Researcher: The target is a DUF1659 domain-containing protein from Synergistales, with this sequence: MASYIPVQSRLNIRVQVGTDAEGKPVLANLNIRDIDPAATAEAIASVTQAIGSLLAYPVVDTYKIDTDELDTAA

The starting nanobody, numbered sequentially along its chain, is: QVQLQESGGGLVQPGGSLRLSCAASGDFKSIDLVGWYRQSPGKQRELVATIDGKGTILHVYSVKGRFTISRENAKNAWYLQMNSLKPEDTGVYYCHAVTYSGRNSWGQGTQVTVSS

Computed backbone of the complex, before any changes:
């Protein structure tokens, strides 16, 4: 039977750094490596708040990006 | 205004332990969220752990199970217990606080050196 084995996780936090000529937001990405794959959404929200307070720019959204290995043991 | 002062750094051998302290003064009751960050020579400051006013904790994966962030409300202090220290844990450790209104403060940092 197959399963996923967590390998690594990171956060991608997007912040608005400006506005383009058409009035659309210009975004920048901040990546936080070394995230616990088992971290709860509540913990990620707290980390996003902490990081957002360090940035000169407002946080737009945050993604938790997980890499899993497919285990197809026979 | 919130002022933060770190202490507890030092030189230890691999496998050793240290406990870092972050003491708050000033408007410390407005603090919601505290984090520990570290900076190795030639690298950017990186997140280690956070704890918020509800007690929600995150440790980054490389320190999970070895480091523990905690809070002591009676002393207006936060701690980072560091066990099973490795040479890659070497760096300056900074305490960072965010208030409920979104203002933030840094401490001055405390040096941790792990070498044989």

Modeller: Every structure and binding outcome discussed here is a computational prediction rather than a measurement.

Researcher: The first design makes the binder replacements D32->K in CDR1 and Y100->S in CDR3. D32 hydrogen-bonds to target Q49, while Y100 has no lasting contact. What happens?

Modeller: Predicted affinity increases, and this design becomes the incumbent, the best so far and the base for further replacements. Neither new residue holds a steady contact, so the contacts leave the gain unexplained, and neither can take sole credit.

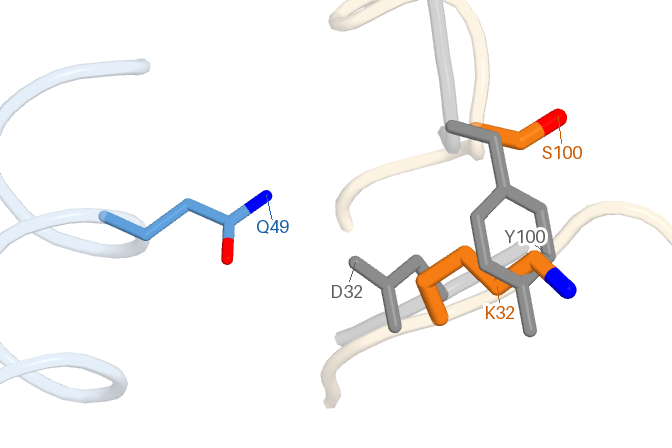
D32->K and Y100->S with target Q49, showing old side chains in gray, new ones in orange and target residues in blue. Here and below, any dashes link polar atoms that lie close in one sampled model; some don't hold up in repeat predictions, and the text doesn't count them.

Researcher: What about T56->K in CDR2? The threonine rests against target E42 and A43.

Modeller: The predicted effect is strongly negative, and no reliable binding pose emerges. Lysine might seem a natural partner for the glutamate, but this spot may need threonine's compact shape.

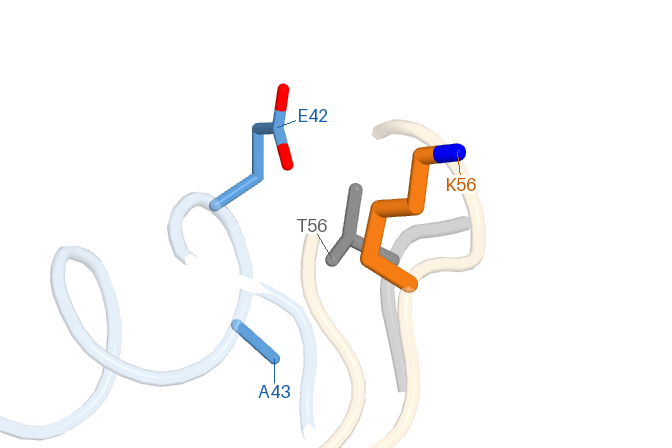
T56->K beside target E42 and A43.

Researcher: L33 in CDR1 lies against S46, Q49 and A50 on a target helix. How does L33->V fare?

Modeller: Predicted affinity rises, and valine is carried forward. It keeps S46 and A50 but gives up Q49, and binder Y37 loses target L54. Lost contacts don't explain a gain, though a shorter, beta-branched side chain may sit more comfortably here.

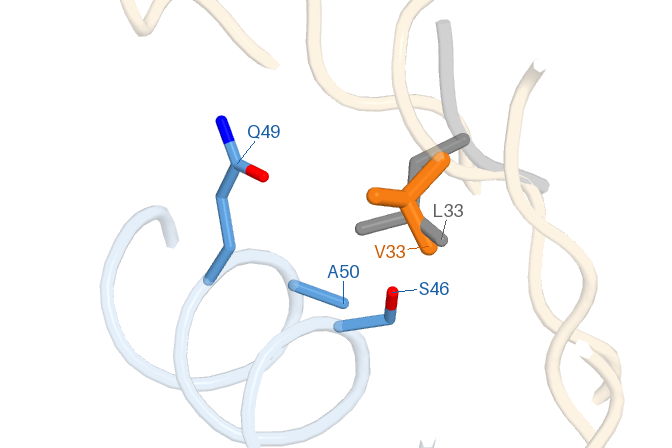
L33->V with target S46, Q49 and A50.

Researcher: Take T56->S and I57->L in CDR2 with H96->R in CDR3. T56 meets target E42 and A43, I57 only grazes A43, and H96 sits against target A50 and L54.

Modeller: Predicted affinity falls sharply, with no dependable pose. Serine removes threonine's methyl group, and arginine brings a long, charged side chain to a nonpolar patch. Either could hurt, but the replacements can't be separated.

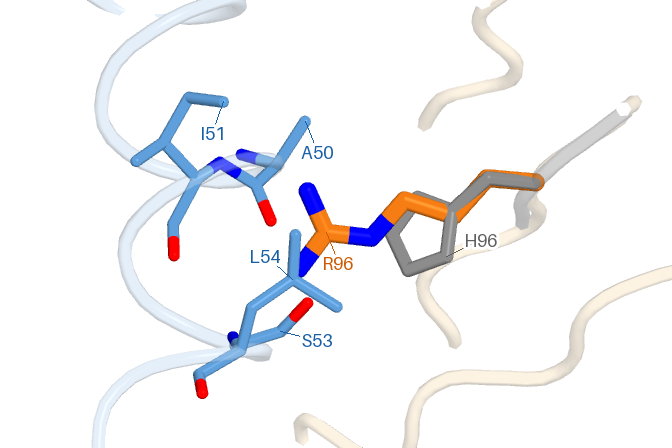
H96->R, overlaid on the earlier design's pose, with target A50, I51, S53 and L54.

Researcher: And G53->S in CDR2 with R103->L in CDR3? Neither original residue stays in touch with the target.

Modeller: The predicted effect is about neutral, so the incumbent stands. Neither new side chain engages the target, which probably explains the indifference.

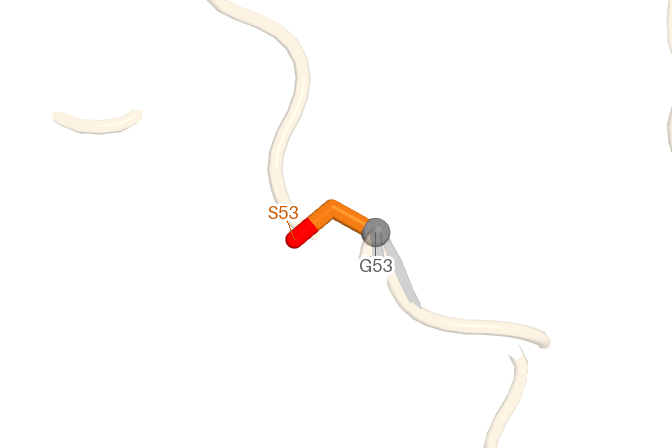
G53->S on the binder, with no target residue near enough to draw.

Researcher: Binder T50 in CDR2 touches target V47, and H96 touches target A50 and L54. What do T50->I and H96->A do?

Modeller: They bring a large drop in predicted affinity, and the binder cannot be placed with confidence. Isoleucine may crowd V47, or alanine may leave a gap where the histidine ring lay.

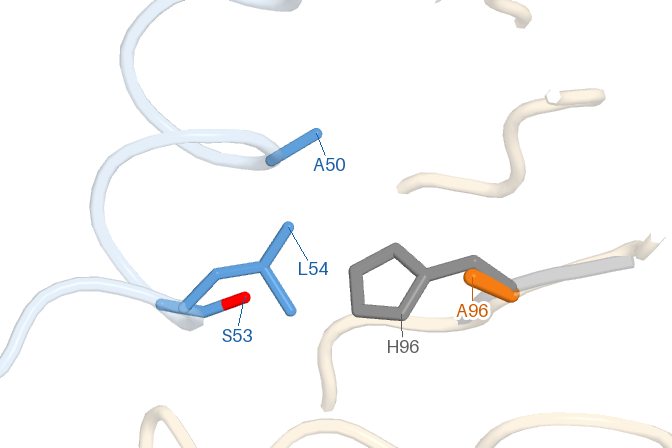
H96->A, overlaid on the earlier design's pose, with target A50, S53 and L54.

Researcher: How about T56->L alone, at the contact with target E42 and A43?

Modeller: The predicted effect is heavily negative, and the pose is uncertain. Lysine and leucine each do this unaided, and serine appears in another losing design. I infer that the site favors threonine's particular combination of small size, branching and a hydroxyl.

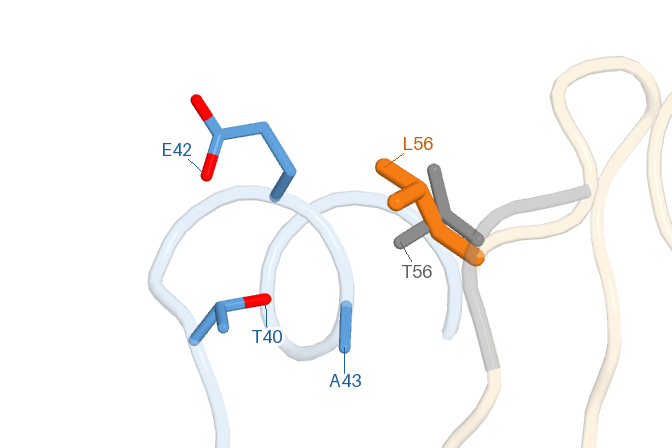
T56->L near target T40, E42 and A43.

Researcher: Now consider V33->A, L58->G and H96->F. V33 contacts target S46 and A50, L58 in CDR2 covers A43 and V47, and H96 meets A50 and L54.

Modeller: Predicted affinity decreases steeply, leaving no trustworthy pose. Alanine and glycine strip nonpolar surface from the interface, while phenylalanine loses histidine's polar ring nitrogens. Any of these could contribute.

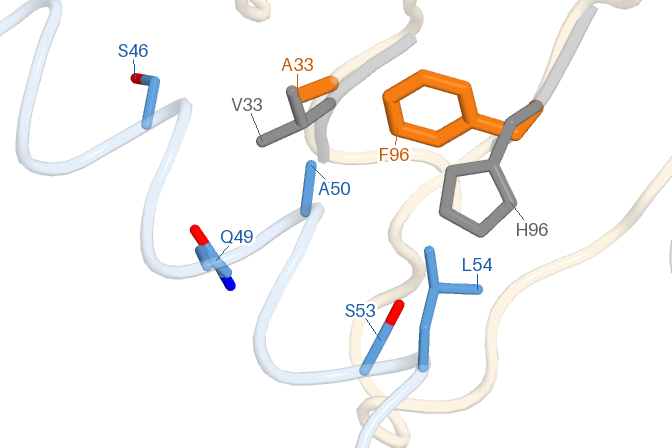
H96->F and V33->A, overlaid on the earlier design's pose, with target S46, Q49, A50, S53 and L54.

Researcher: What does G53->S do by itself, given that the glycine makes no regular contact?

Modeller: Predicted affinity is essentially unchanged, and the incumbent stays. The serine doesn't engage the target either. Taken with the earlier pairing, this suggests that R103->L is also roughly neutral.

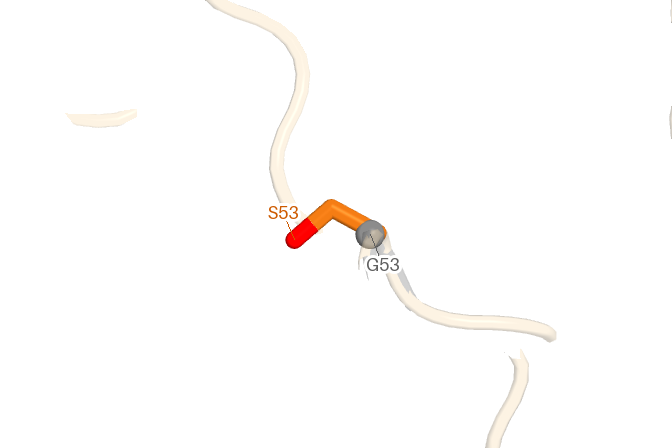
The binder's G53->S, with no target residue close enough to show.

Researcher: Another design combines K29->D in CDR1, I57->P, and V98->I in CDR3. K29 has no stable contact, I57 brushes target A43, and V98 lies against target A50 and S53.

Modeller: The predicted effect is negative, so these are dropped. D29 finds no partner, P57 still brushes A43, and I98 keeps target S53 but loses A50. Binder T56 gains a hydrogen bond to target E42. The lost packing or proline's backbone constraint might outweigh that bond.

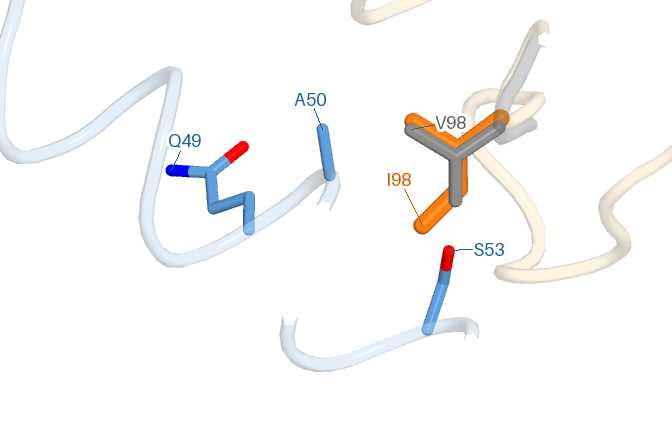
V98->I with target Q49, A50 and S53.

Researcher: What about T50->D with G102->F in CDR3? The threonine leans on target V47, and the glycine just reaches target S53.

Modeller: Predicted affinity drops greatly, and no convincing pose remains. Burying a carboxylate against valine is likely costly, and a phenyl ring may not fit where glycine sat.

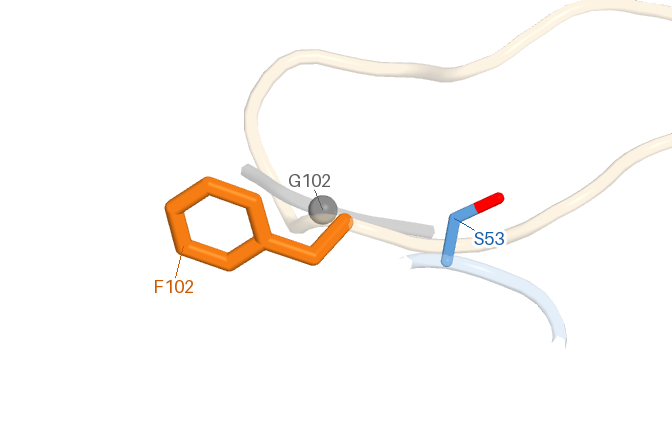
G102->F, overlaid on the earlier design's pose, beside target S53.

Researcher: Suppose we combine L58->V, V98->Y and G102->A. L58 contacts target A43 and V47, V98 contacts target A50 and S53, and G102 skims that serine.

Modeller: The result is a strongly negative predicted effect, without a credible pose. Valine may be too short, tyrosine too bulky, or alanine too restrictive for the loop. This design cannot distinguish among them.

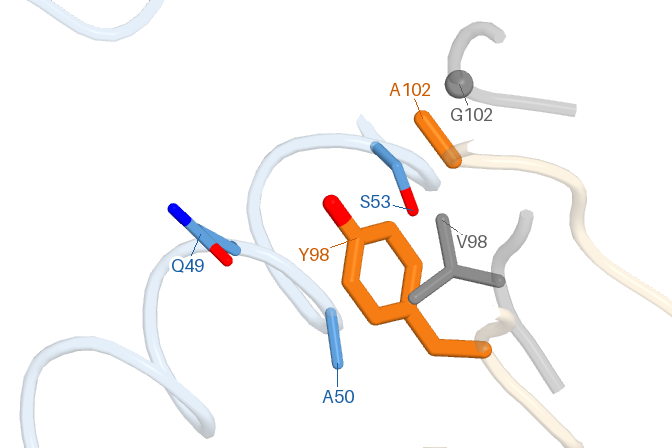
V98->Y and G102->A with target Q49, A50 and S53.

Researcher: How do V33->I, I57->K and L58->M fare? V33 sits against target S46 and A50, I57 grazes A43, and L58 covers A43 and V47.

Modeller: Predicted affinity increases, making this the incumbent. I33 touches S46 and Q49, giving up A50. K57 still only grazes A43, and M58 retains A43 and V47. Binder K32 now hydrogen-bonds to target Q49, and binder Y37 regains target L54. Isoleucine's extra reach and methionine's flexibility may seat the binder better, but the credit belongs to the set.

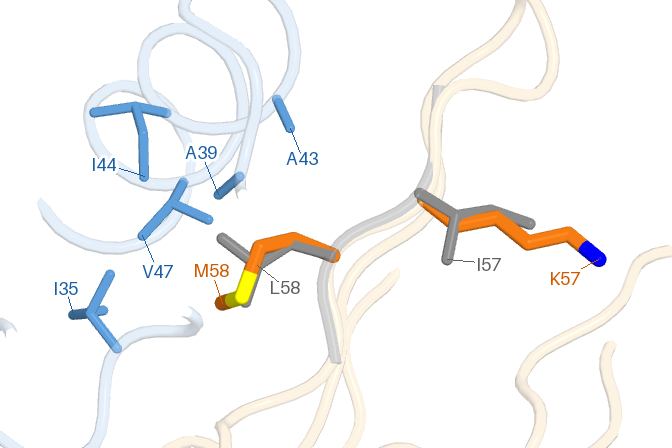
L58->M and I57->K with target I35, A39, A43, I44 and V47.

Researcher: Consider I33->Y with N104->Y in CDR3. I33 meets target S46 and Q49, while N104 rests on target S53 and hydrogen-bonds to its backbone.

Modeller: Predicted affinity declines sharply. Y33 touches S46, Q49 and A50, and Y104 touches target S53 and L54 but loses the backbone bond. Binder D52 settles against S46, yet binder K32, Y37 and L47 lose target Q49, I51 and V47, respectively. The large rings may gain local contact while prying the rest of the interface loose.

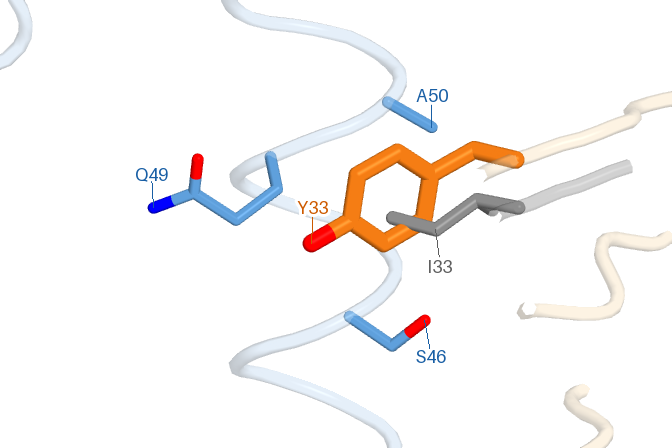
I33->Y with target S46, Q49 and A50.

Researcher: What follows from D52->E in CDR2 and G102->R? D52 hydrogen-bonds to target S46 and lies near the similarly charged E42. G102 lightly touches target S53.

Modeller: The predicted effect is strongly negative, and the binder shifts position. E52 touches S46 without the hydrogen bond, R102 only skims target S53, and binder K32 loses Q49. Glutamate may be too long to preserve aspartate's bonding geometry, though arginine could also contribute.

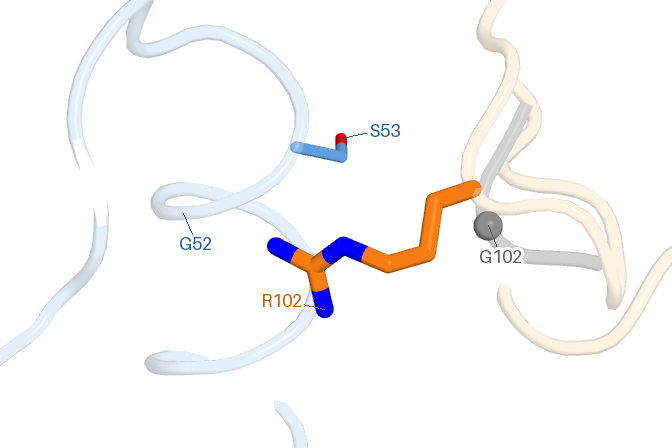
G102->R near target G52 and S53.

Researcher: And K32->H with H59->R in CDR2? K32 hydrogen-bonds to target Q49, and H59 makes glancing contact with target D36.

Modeller: Predicted affinity decreases, and the incumbent holds. H32 keeps the bond to Q49, while R59 still only brushes D36 and forms no salt bridge. These contacts don't account for the loss.

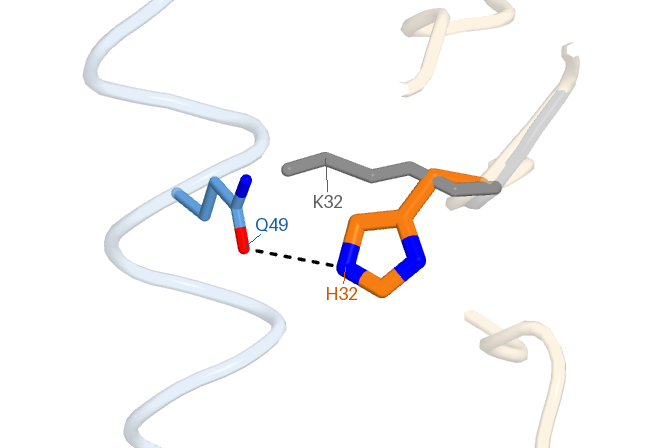
K32->H beside target Q49.

Researcher: Which design is best overall?

Modeller: The one carrying D32->K, L33->I, I57->K, L58->M and Y100->S relative to the start. Its predicted affinity is much higher, and its interface is modelled with confidence.

Its sequence is: QVQLQESGGGLVQPGGSLRLSCAASGDFKSIKIVGWYRQSPGKQRELVATIDGKGTKMHVYSVKGRFTISRENAKNAWYLQMNSLKPEDTGVYYCHAVTSSGRNSWGQGTQVTVSS

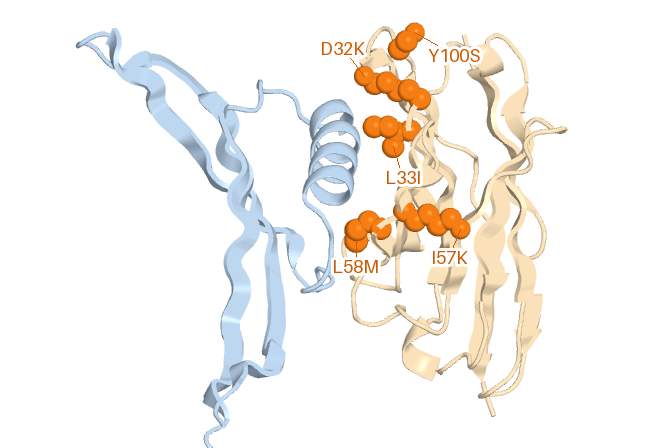
The whole final complex, with the target in pale blue, the binder in pale orange and side chains that differ from the start as orange spheres.

Researcher: What does this target want from a binder?

Modeller: The predictions favor close-fitting, mostly nonpolar side chains along the target's helical face. Binder M58, L47 and T50 cover target V47, while Y37, H96, V98 and W106 meet the patch formed by target A50, I51, S53 and L54. Binder position 33 suits valine or isoleucine, position 58 leucine or methionine, and position 56 threonine.

Polar contacts surround that core. Binder K32 hydrogen-bonds to target Q49, D52 to S46, and N104 to the backbone of target S53, while binder K54 forms a salt bridge with E42. The framework grips a target loop: binder V60, Y61 and S62 hold D34, and K64 pairs with D36. Those framework residues are never varied, so their importance is inferred from contacts alone.

The predictions argue against lysine or leucine at binder position 56. Less certainly, because the replacements come in groups, they disfavor tyrosine at 33, 98 or 104, shortening 58, lengthening D52, and replacing T50, H96 or G102. Binder positions 53 and 103 appear tolerant, but the replacements there bring no predicted gain.